Antibody Fv mutations at a histidine triad protein interface

Target, a Spiroplasma histidine triad protein: MENCIFCKIINKEIPSKVIYENEFTIAFLDVFPNSDGHCLVIPKKHFENFELTDDQYAFEVLKTKKEVIKILRNKLPVEPTGFNYISNQGEQAFQTVFHYHEHIIPKYVKEEGYTFVIKKDEAKMTDLEKLHQLFK

Starting Fv, with heavy chain (HC) and light chain (LC) each numbered sequentially: VH: QVQLVQSGAEVKKPGASVKVSCKASGYTFHHYNLNWMRQAPGQGLEWMGWIVPGYDYATYADKFQGRVTFTLDTSISTAYMELSRLRSDDTAVYYCARANGRYNYLGYWGQGTLVTVSS VL: DVVMTQSPLSLPVTLGQPASISCRSSQSLQDQYGNTRLHWYLQKPGQSPQLLIYLVSNRFSGVPDRFSGSGSGTDFTLKISRVEAEDVGVYYCMQTLPEPYTFGQGTKLEIK

A model of the two together, with the target as the first chain:
Amino acid sequence: MENCIFCKIINKEIPSKVIYENEFTIAFLDVFPNSDGHCLVIPKKHFENFELTDDQYAFEVLKTKKEVIKILRNKLPVEPTGFNYISNQGEQAFQTVFHYHEHIIPKYVKEEGYTFVIKKDEAKMTDLEKLHQLFK
Amino acid sequence: QVQLVQSGAEVKKPGASVKVSCKASGYTFHHYNLNWMRQAPGQGLEWMGWIVPGYDYATYADKFQGRVTFTLDTSISTAYMELSRLRSDDTAVYYCARANGRYNYLGYWGQGTLVTVSS
Amino acid sequence: DVVMTQSPLSLPVTLGQPASISCRSSQSLQDQYGNTRLHWYLQKPGQSPQLLIYLVSNRFSGVPDRFSGSGSGTDFTLKISRVEAEDVGVYYCMQTLPEPYTFGQGTKLEIK
């Protein structure tokens, strides 16, 4: 995709801090990290989001995430105590680059790095039993 | 609300350089690309290129290649366009604009900066 | 480079009457997902351009419904159902498919 920044990274038109690469996927450090070792795993073909990604490429991304975690645990000077895995789909869900990517965000202590705030409007939420009936 | 505020008008001599700033507010600066356009007096709009925050990457339309440089200072949410070896036909209003991340249409524009190049 | 050609270049219109502006691209503007990367801007006298229509036919926030866009392939049209005094200015089409992004020459709309 000509206007896609991640496609340009795949094609080596833009330098990136690559930590793992194979035939189907590439992983590189996020340039605006939430914590040390925050990186992205992407397929080497352009798919806008997870839902539109061919199964073969989606499976390769999952395999690469496991390899990247091994690398992070072995190479980082402080071993992460946990990880958050995030993929955003759609502008309302905070997607800003429209090339499927998986965030791997190391955690070291609960109160630092990636955190989130939940804004829940219970009056707008549907009863769980009513929701469940829609799937039967 | 999204706002782009540009630096003030400049008068330059041929052969000089000019650097125009574009300060952004109302959004997360590194989530969006910034584009630069210009408009010569009485003429249409011309796209100059865009810059990607964080990757130190810019693309330039061929006619500006070698004379224009885009930079960013993310700590103050500010983009810069520098045009060197100025000529009289570089006299124009220069605009920054934030592109939509998916389709690259330009929803938010700076107020424009007049650069006058005269001997 | 994709050449964007507008017609007419000058458009005098009577208040309350419709107006129509044509834009033609030198190649298809359809991307691999079927979206057509054609947008319209208005530059009022002394102002920065403002987005009116994106992706051929979608009105940007705050744009009155008297503005509409249509077209496909390489031929596109901006219509104003009833021209008002505030609609005076220069209209530009723009493509954002291949780089460099390119604008049409502009259509100056005036009240006659």

All structures and binding effects here are computed, so read them as predictions rather than measurements.

Mutant 1 combines HC His31Tyr, LC Tyr33Phe and LC Glu99Pro. In the starting design, HC His31 rests on target Thr96, LC Tyr33 lies against target His46 and Glu48 and hydrogen-bonds to the latter's backbone, and LC Glu99 bonds through its backbone to target Glu2. Together the mutations are predicted to weaken binding greatly and are dropped. No reliable complex emerges, so the cause is uncertain, though Phe lacks the hydroxyl and Pro the backbone NH that such bonds can use.

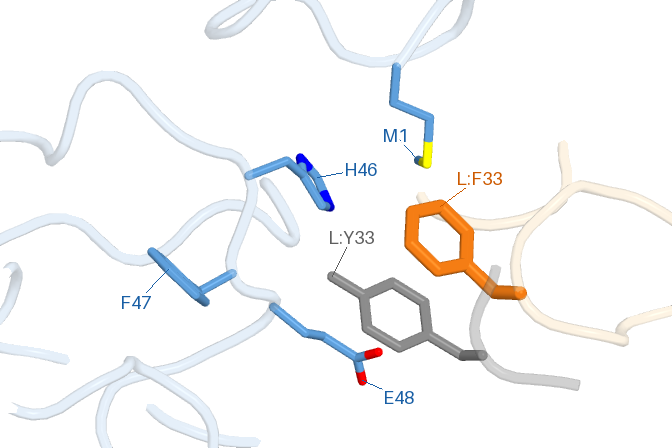
LC Tyr33Phe, with the old side chain gray, the new one orange, and target Met1, His46, Phe47 and Glu48 blue. Here and below, any dashes link polar atoms that lie close in one sampled model; the text goes by what most predictions agree on, which may be fewer bonds.

Mutant 2 is HC Gly101Pro, in CDR-H3, where the glycine only grazes target Thr96 and Phe98. The modeled complex suggests tighter binding than the start, making this the best design so far. Proline sits against target Phe98, probably giving that ring a compact nonpolar partner while stiffening the antibody loop.

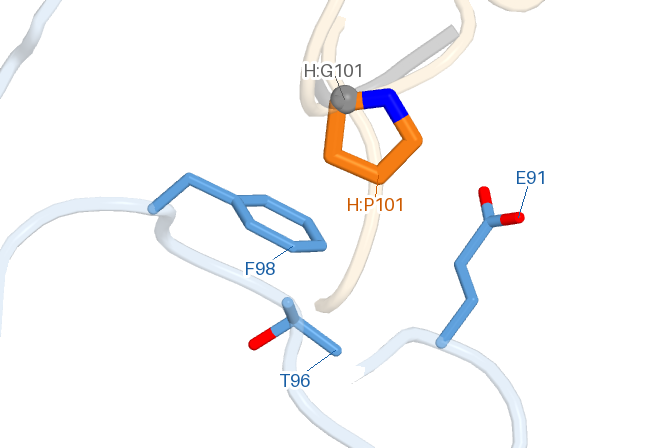
HC Gly101Pro beside target Glu91, Thr96 and Phe98.

Mutant 3, HC Pro101Phe, replaces the proline lying against target Phe98. It is predicted to be affinity-lowering, so proline stays. The phenylalanine meets target Thr96 instead, and LC Tyr101 loses its packing against target Asn3. The larger ring may not fit where proline does.

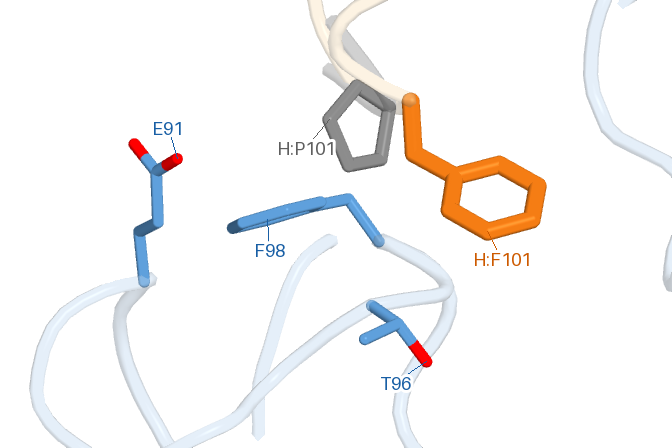
HC Pro101Phe with target Glu91, Thr96 and Phe98.

Mutant 4 carries HC Val52Ile, Pro101Ala and Arg102His. The CDR-H2 valine touches target Ile5, both CDR-H3 residues touch target Phe98, and the arginine forms a salt bridge with target Glu48. The set sharply weakens predicted binding and is discarded. There is no dependable pose to inspect, but a shorter, mostly neutral histidine would be unlikely to maintain the salt bridge.

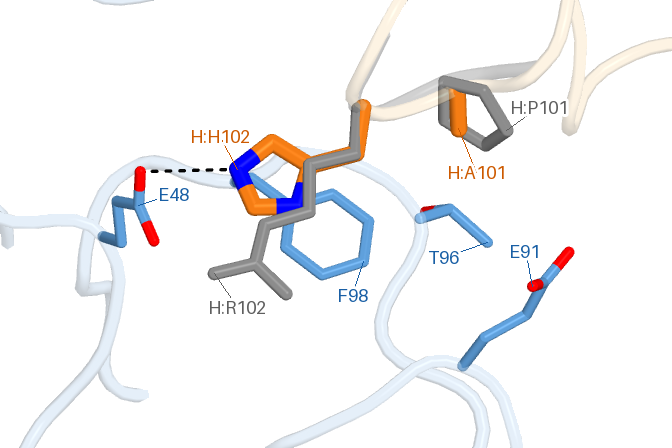
HC Arg102His and Pro101Ala near target Glu48, Glu91, Thr96 and Phe98.

Mutant 5 pairs HC Gly54Met in CDR-H2 with HC Asn104Asp in CDR-H3. The glycine hardly reaches target Val31 and Phe32, and the asparagine just brushes target Asn3. Modeling suggests tighter binding than the best design so far, and both mutations carry forward. Methionine settles against target Phe32 and Val97, while aspartate hydrogen-bonds to target Asn3. HC Tyr55 also gains target Phe6 and LC Tyr33 gains target Leu52, although LC Gln32 and Tyr101 lose their packing against target Met1 and Asn3, respectively. The added nonpolar contact, the hydrogen bond or both could be responsible.

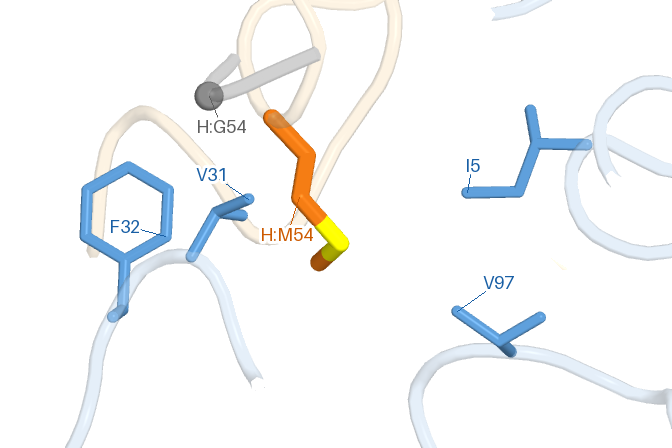
HC Gly54Met among target Ile5, Val31, Phe32 and Val97.

Mutant 6 is LC Arg37Trp, in CDR-L1, where the arginine skims target Met1 and Asn3. It is predicted to be roughly affinity-preserving and is not kept. Tryptophan leans on target Met1, but LC Tyr33 stops packing against target His46, so gain and loss may cancel.

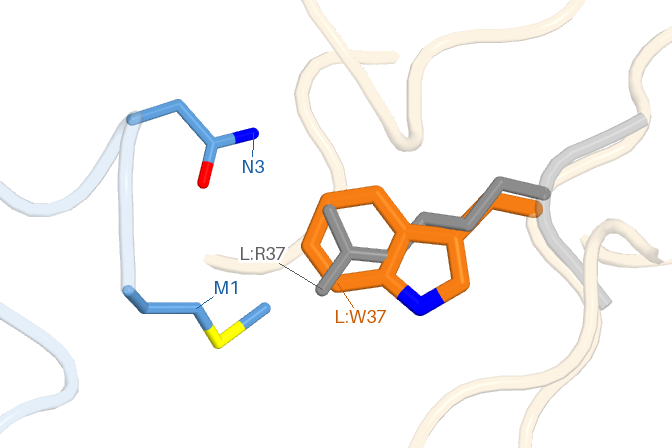
LC Arg37Trp next to target Met1 and Asn3.

Mutant 7 brings together HC Tyr57Trp, HC Arg102Asn and LC Glu99Asn. The tyrosine contacts target Lys8 and Ile14, the arginine engages target Glu48 and Phe98, and the glutamate sits near the similarly charged target Glu2. These mutations greatly weaken computed binding and are left behind. No trustworthy pose results, but losing the salt bridge plausibly outweighs any relief of charge repulsion.

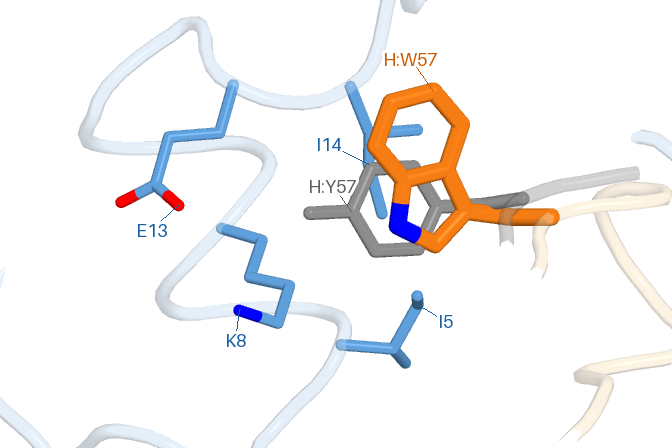
HC Tyr57Trp with target Ile5, Lys8, Glu13 and Ile14.

Mutant 8 contains HC His30Ala, Met54Gly and Tyr57Phe. The histidine touches target Phe32, the methionine target Phe32 and Val97, and the tyrosine target Lys8 and Ile14. The model suggests looser binding than the best design so far, which stands. Alanine and phenylalanine retain those contacts, the latter adding target Glu13. Glycine, however, scarcely reaches the target, and the contacts of HC Tyr55 with target Phe6 and LC Tyr33 with target Leu52 disappear. Removing methionine is the likeliest cause, though it is not isolated here.

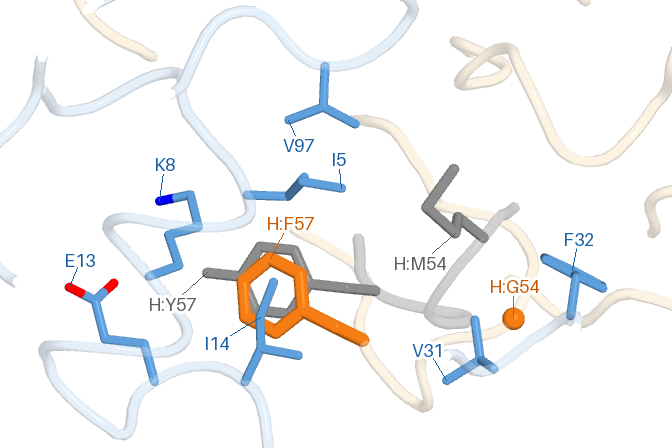
HC Tyr57Phe and Met54Gly with target Lys8, Glu13, Ile14, Val31, Phe32 and Val97.

Mutant 9 combines HC Tyr57Ala, Arg102Ile and Asp104Glu. These positions supply, in order, packing against target Lys8 and Ile14, the salt bridge to target Glu48, and the hydrogen bond to target Asn3. It is predicted to be strongly affinity-lowering and is dropped. The pose is too uncertain to assign blame, though alanine removes an aromatic ring and isoleucine cannot pair with a carboxylate.

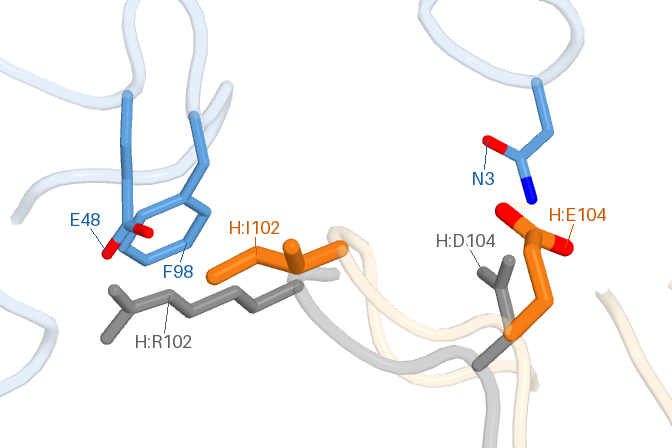
HC Arg102Ile and Asp104Glu near target Asn3, Glu48 and Phe98.

Mutant 10 is HC Val52Tyr, at the valine touching target Ile5. The mutation leaves predicted binding about unchanged, so valine stays. Tyrosine also touches target Ile5, while HC Met54 trades target Val97 for Val31. This position apparently has room for a larger side chain without benefiting from it.

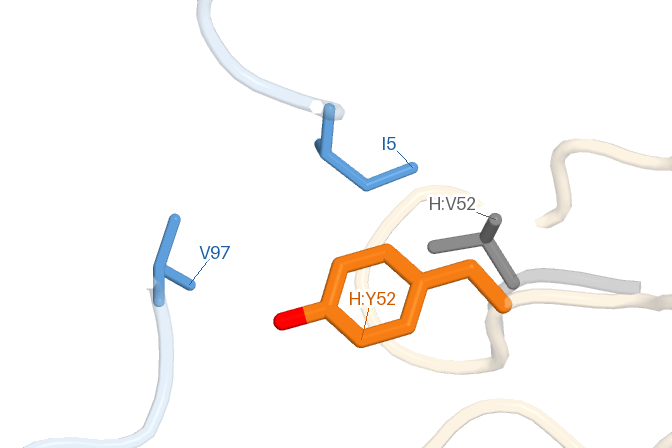
HC Val52Tyr beside target Ile5 and Val97.

Mutant 11, HC Met54Val, changes the residue spanning target Phe32 and Val97. The modeled complex points to looser binding than the best design so far, and methionine is retained. Valine contacts target Val31 and Phe32 but misses Val97, and LC Tyr33 loses target Leu52. A long, flexible side chain seems to fit better here, although the Val97 contact alone is an unlikely explanation, since mutant 10 loses it without a clear cost.

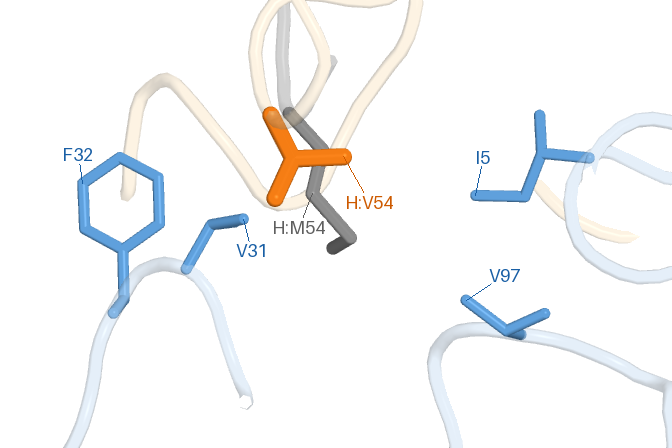
HC Met54Val among target Ile5, Val31, Phe32 and Val97.

Mutant 12 is HC Trp50Arg, in CDR-H2, where tryptophan lies against target helix residues Ile5 and Lys8. It is computed to be about affinity-neutral and is not adopted. Arginine merely grazes target Asn3, and the hydrogen bonds from HC Asp104 to target Asn3 and LC Tyr33 to target His46 vanish. Possibly in compensation, HC Tyr57 picks up target Ile5 and LC Glu99 no longer sits close to target Glu2.

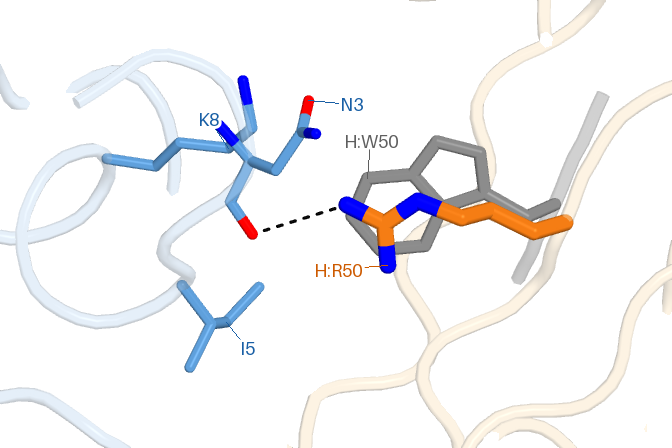
HC Trp50Arg with target Asn3, Ile5 and Lys8.

Mutant 13 carries HC Arg102Thr, LC Tyr33Phe and LC Pro98Arg. HC Arg102 engages target Glu48 and Phe98, LC Tyr33 touches target His46, Glu48 and Leu52 and bonds to the His46 backbone, and LC Pro98 brushes target Glu2. The combination severely weakens predicted binding and is set aside. Threonine keeps target Phe98 without the salt bridge, phenylalanine keeps only its packing against target His46, and the new arginine finds no stable partner. Losing both polar links probably explains much of the drop.

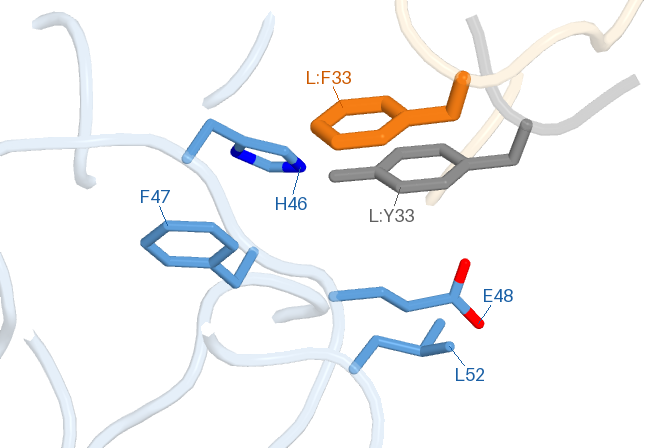
LC Tyr33Phe beside target His46, Phe47, Glu48 and Leu52.

Mutant 14 combines HC Val52Asn, LC Tyr33Asn and LC Leu97Ser. The valine touches target Ile5, the tyrosine meets target His46, Glu48 and Leu52, and the CDR-L3 leucine hardly reaches target Asn3. Modeling suggests tighter binding than the best design so far, and all three carry forward. HC Asn52 still touches target Ile5, LC Asn33 hydrogen-bonds to target Glu48, and LC Ser97 makes no lasting contact. HC Tyr57 gains target Ile5, LC Asp31 and Gln32 gain target Met1, and HC Met54 loses target Val97. Unlike phenylalanine, asparagine preserves hydrogen bonding at LC position 33, which may help, but no single mutation can be credited.

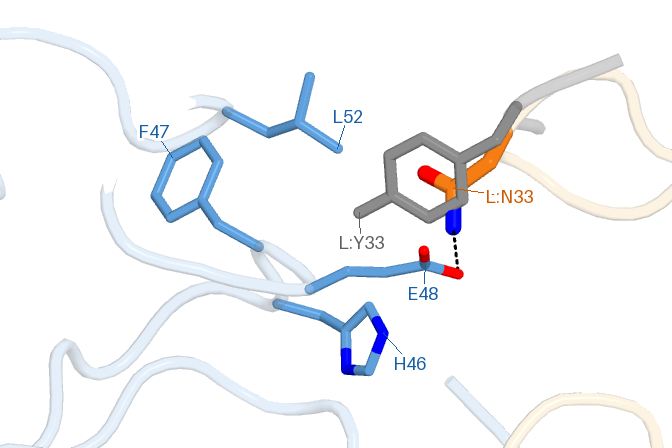
LC Tyr33Asn beside target His46, Phe47, Glu48 and Leu52.

Mutant 15 is LC Arg37Ile, again at the arginine skimming target Met1 and Asn3. It leaves predicted binding essentially unchanged and is not kept. Isoleucine has no consistent target contact, LC Asp31 and Gln32 release target Met1, and HC Trp50 releases target Ile5, suggesting those contacts contribute little.

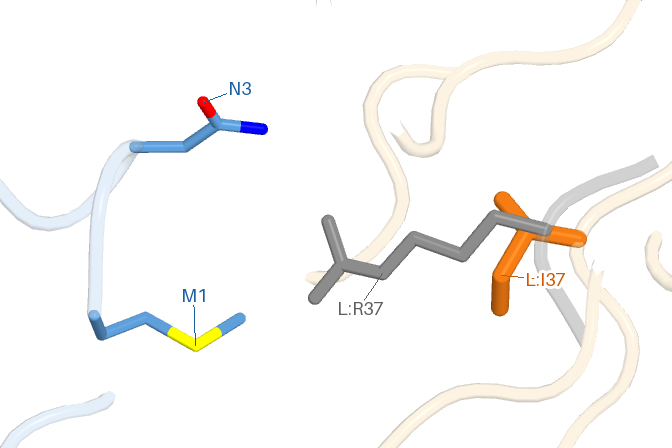
LC Arg37Ile next to target Met1 and Asn3.

Mutant 16 pairs HC Tyr55Phe with HC Pro101Leu. The tyrosine nestles among target Ile5, Phe6, Ile9, Ile14 and Val31, while the proline meets target Phe98. The model suggests looser binding than the best design so far, so neither mutation is kept. Phenylalanine preserves the tyrosine's contacts, leucine spreads across target Glu91, Thr96 and Phe98, and LC Asp31 loses target Met1. The contacts do not clearly explain the drop; losing proline's rigidity or the tyrosine hydroxyl might.

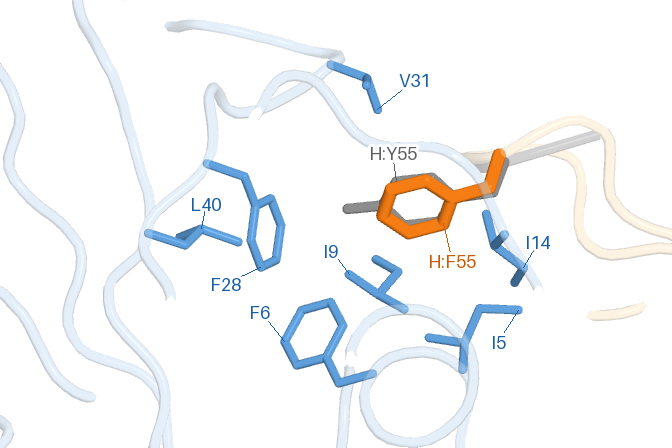
HC Tyr55Phe among target Ile5, Phe6, Ile9, Ile14, Phe28, Val31 and Leu40.

The best design overall is mutant 14, predicted to bind far better than the start. It carries HC Val52Asn, Gly54Met, Gly101Pro and Asn104Asp, plus LC Tyr33Asn and Leu97Ser.

Final sequence: VH: QVQLVQSGAEVKKPGASVKVSCKASGYTFHHYNLNWMRQAPGQGLEWMGWINPMYDYATYADKFQGRVTFTLDTSISTAYMELSRLRSDDTAVYYCARANPRYDYLGYWGQGTLVTVSS VL: DVVMTQSPLSLPVTLGQPASISCRSSQSLQDQNGNTRLHWYLQKPGQSPQLLIYLVSNRFSGVPDRFSGSGSGTDFTLKISRVEAEDVGVYYCMQTSPEPYTFGQGTKLEIK

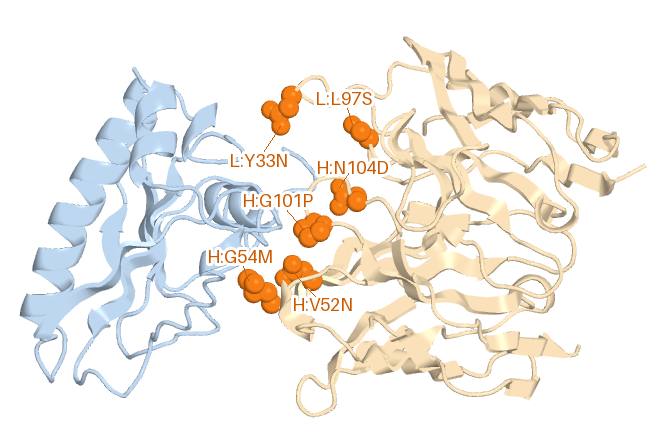
The final complex, with the target pale blue, the antibody pale orange, and side chains that differ from the start as orange spheres.

Against this target, the predictions favor a largely nonpolar CDR-H2 surface: aromatic HC Tyr55 and Tyr57 against the patch around target Ile5 and Ile14, and a long, flexible HC Met54 against target Phe32. In CDR-H3, they favor compact, rigid HC Pro101 on target Phe98 and positive HC Arg102 opposite target Glu48. Every mutant replacing that arginine fares far worse, though always alongside other mutations. Short hydrogen-bonding residues complete the interface, with HC Asp104 facing target Asn3 and LC Asn33 facing target Glu48, both supported only in combination.

HC positions 50 and 52 and LC position 37 appear tolerant of the substitutions tried. The predictions argue against bulky residues at HC 101, short ones at HC 54, loss of positive charge at HC 102 and, less certainly, a side chain unable to hydrogen-bond at LC 33.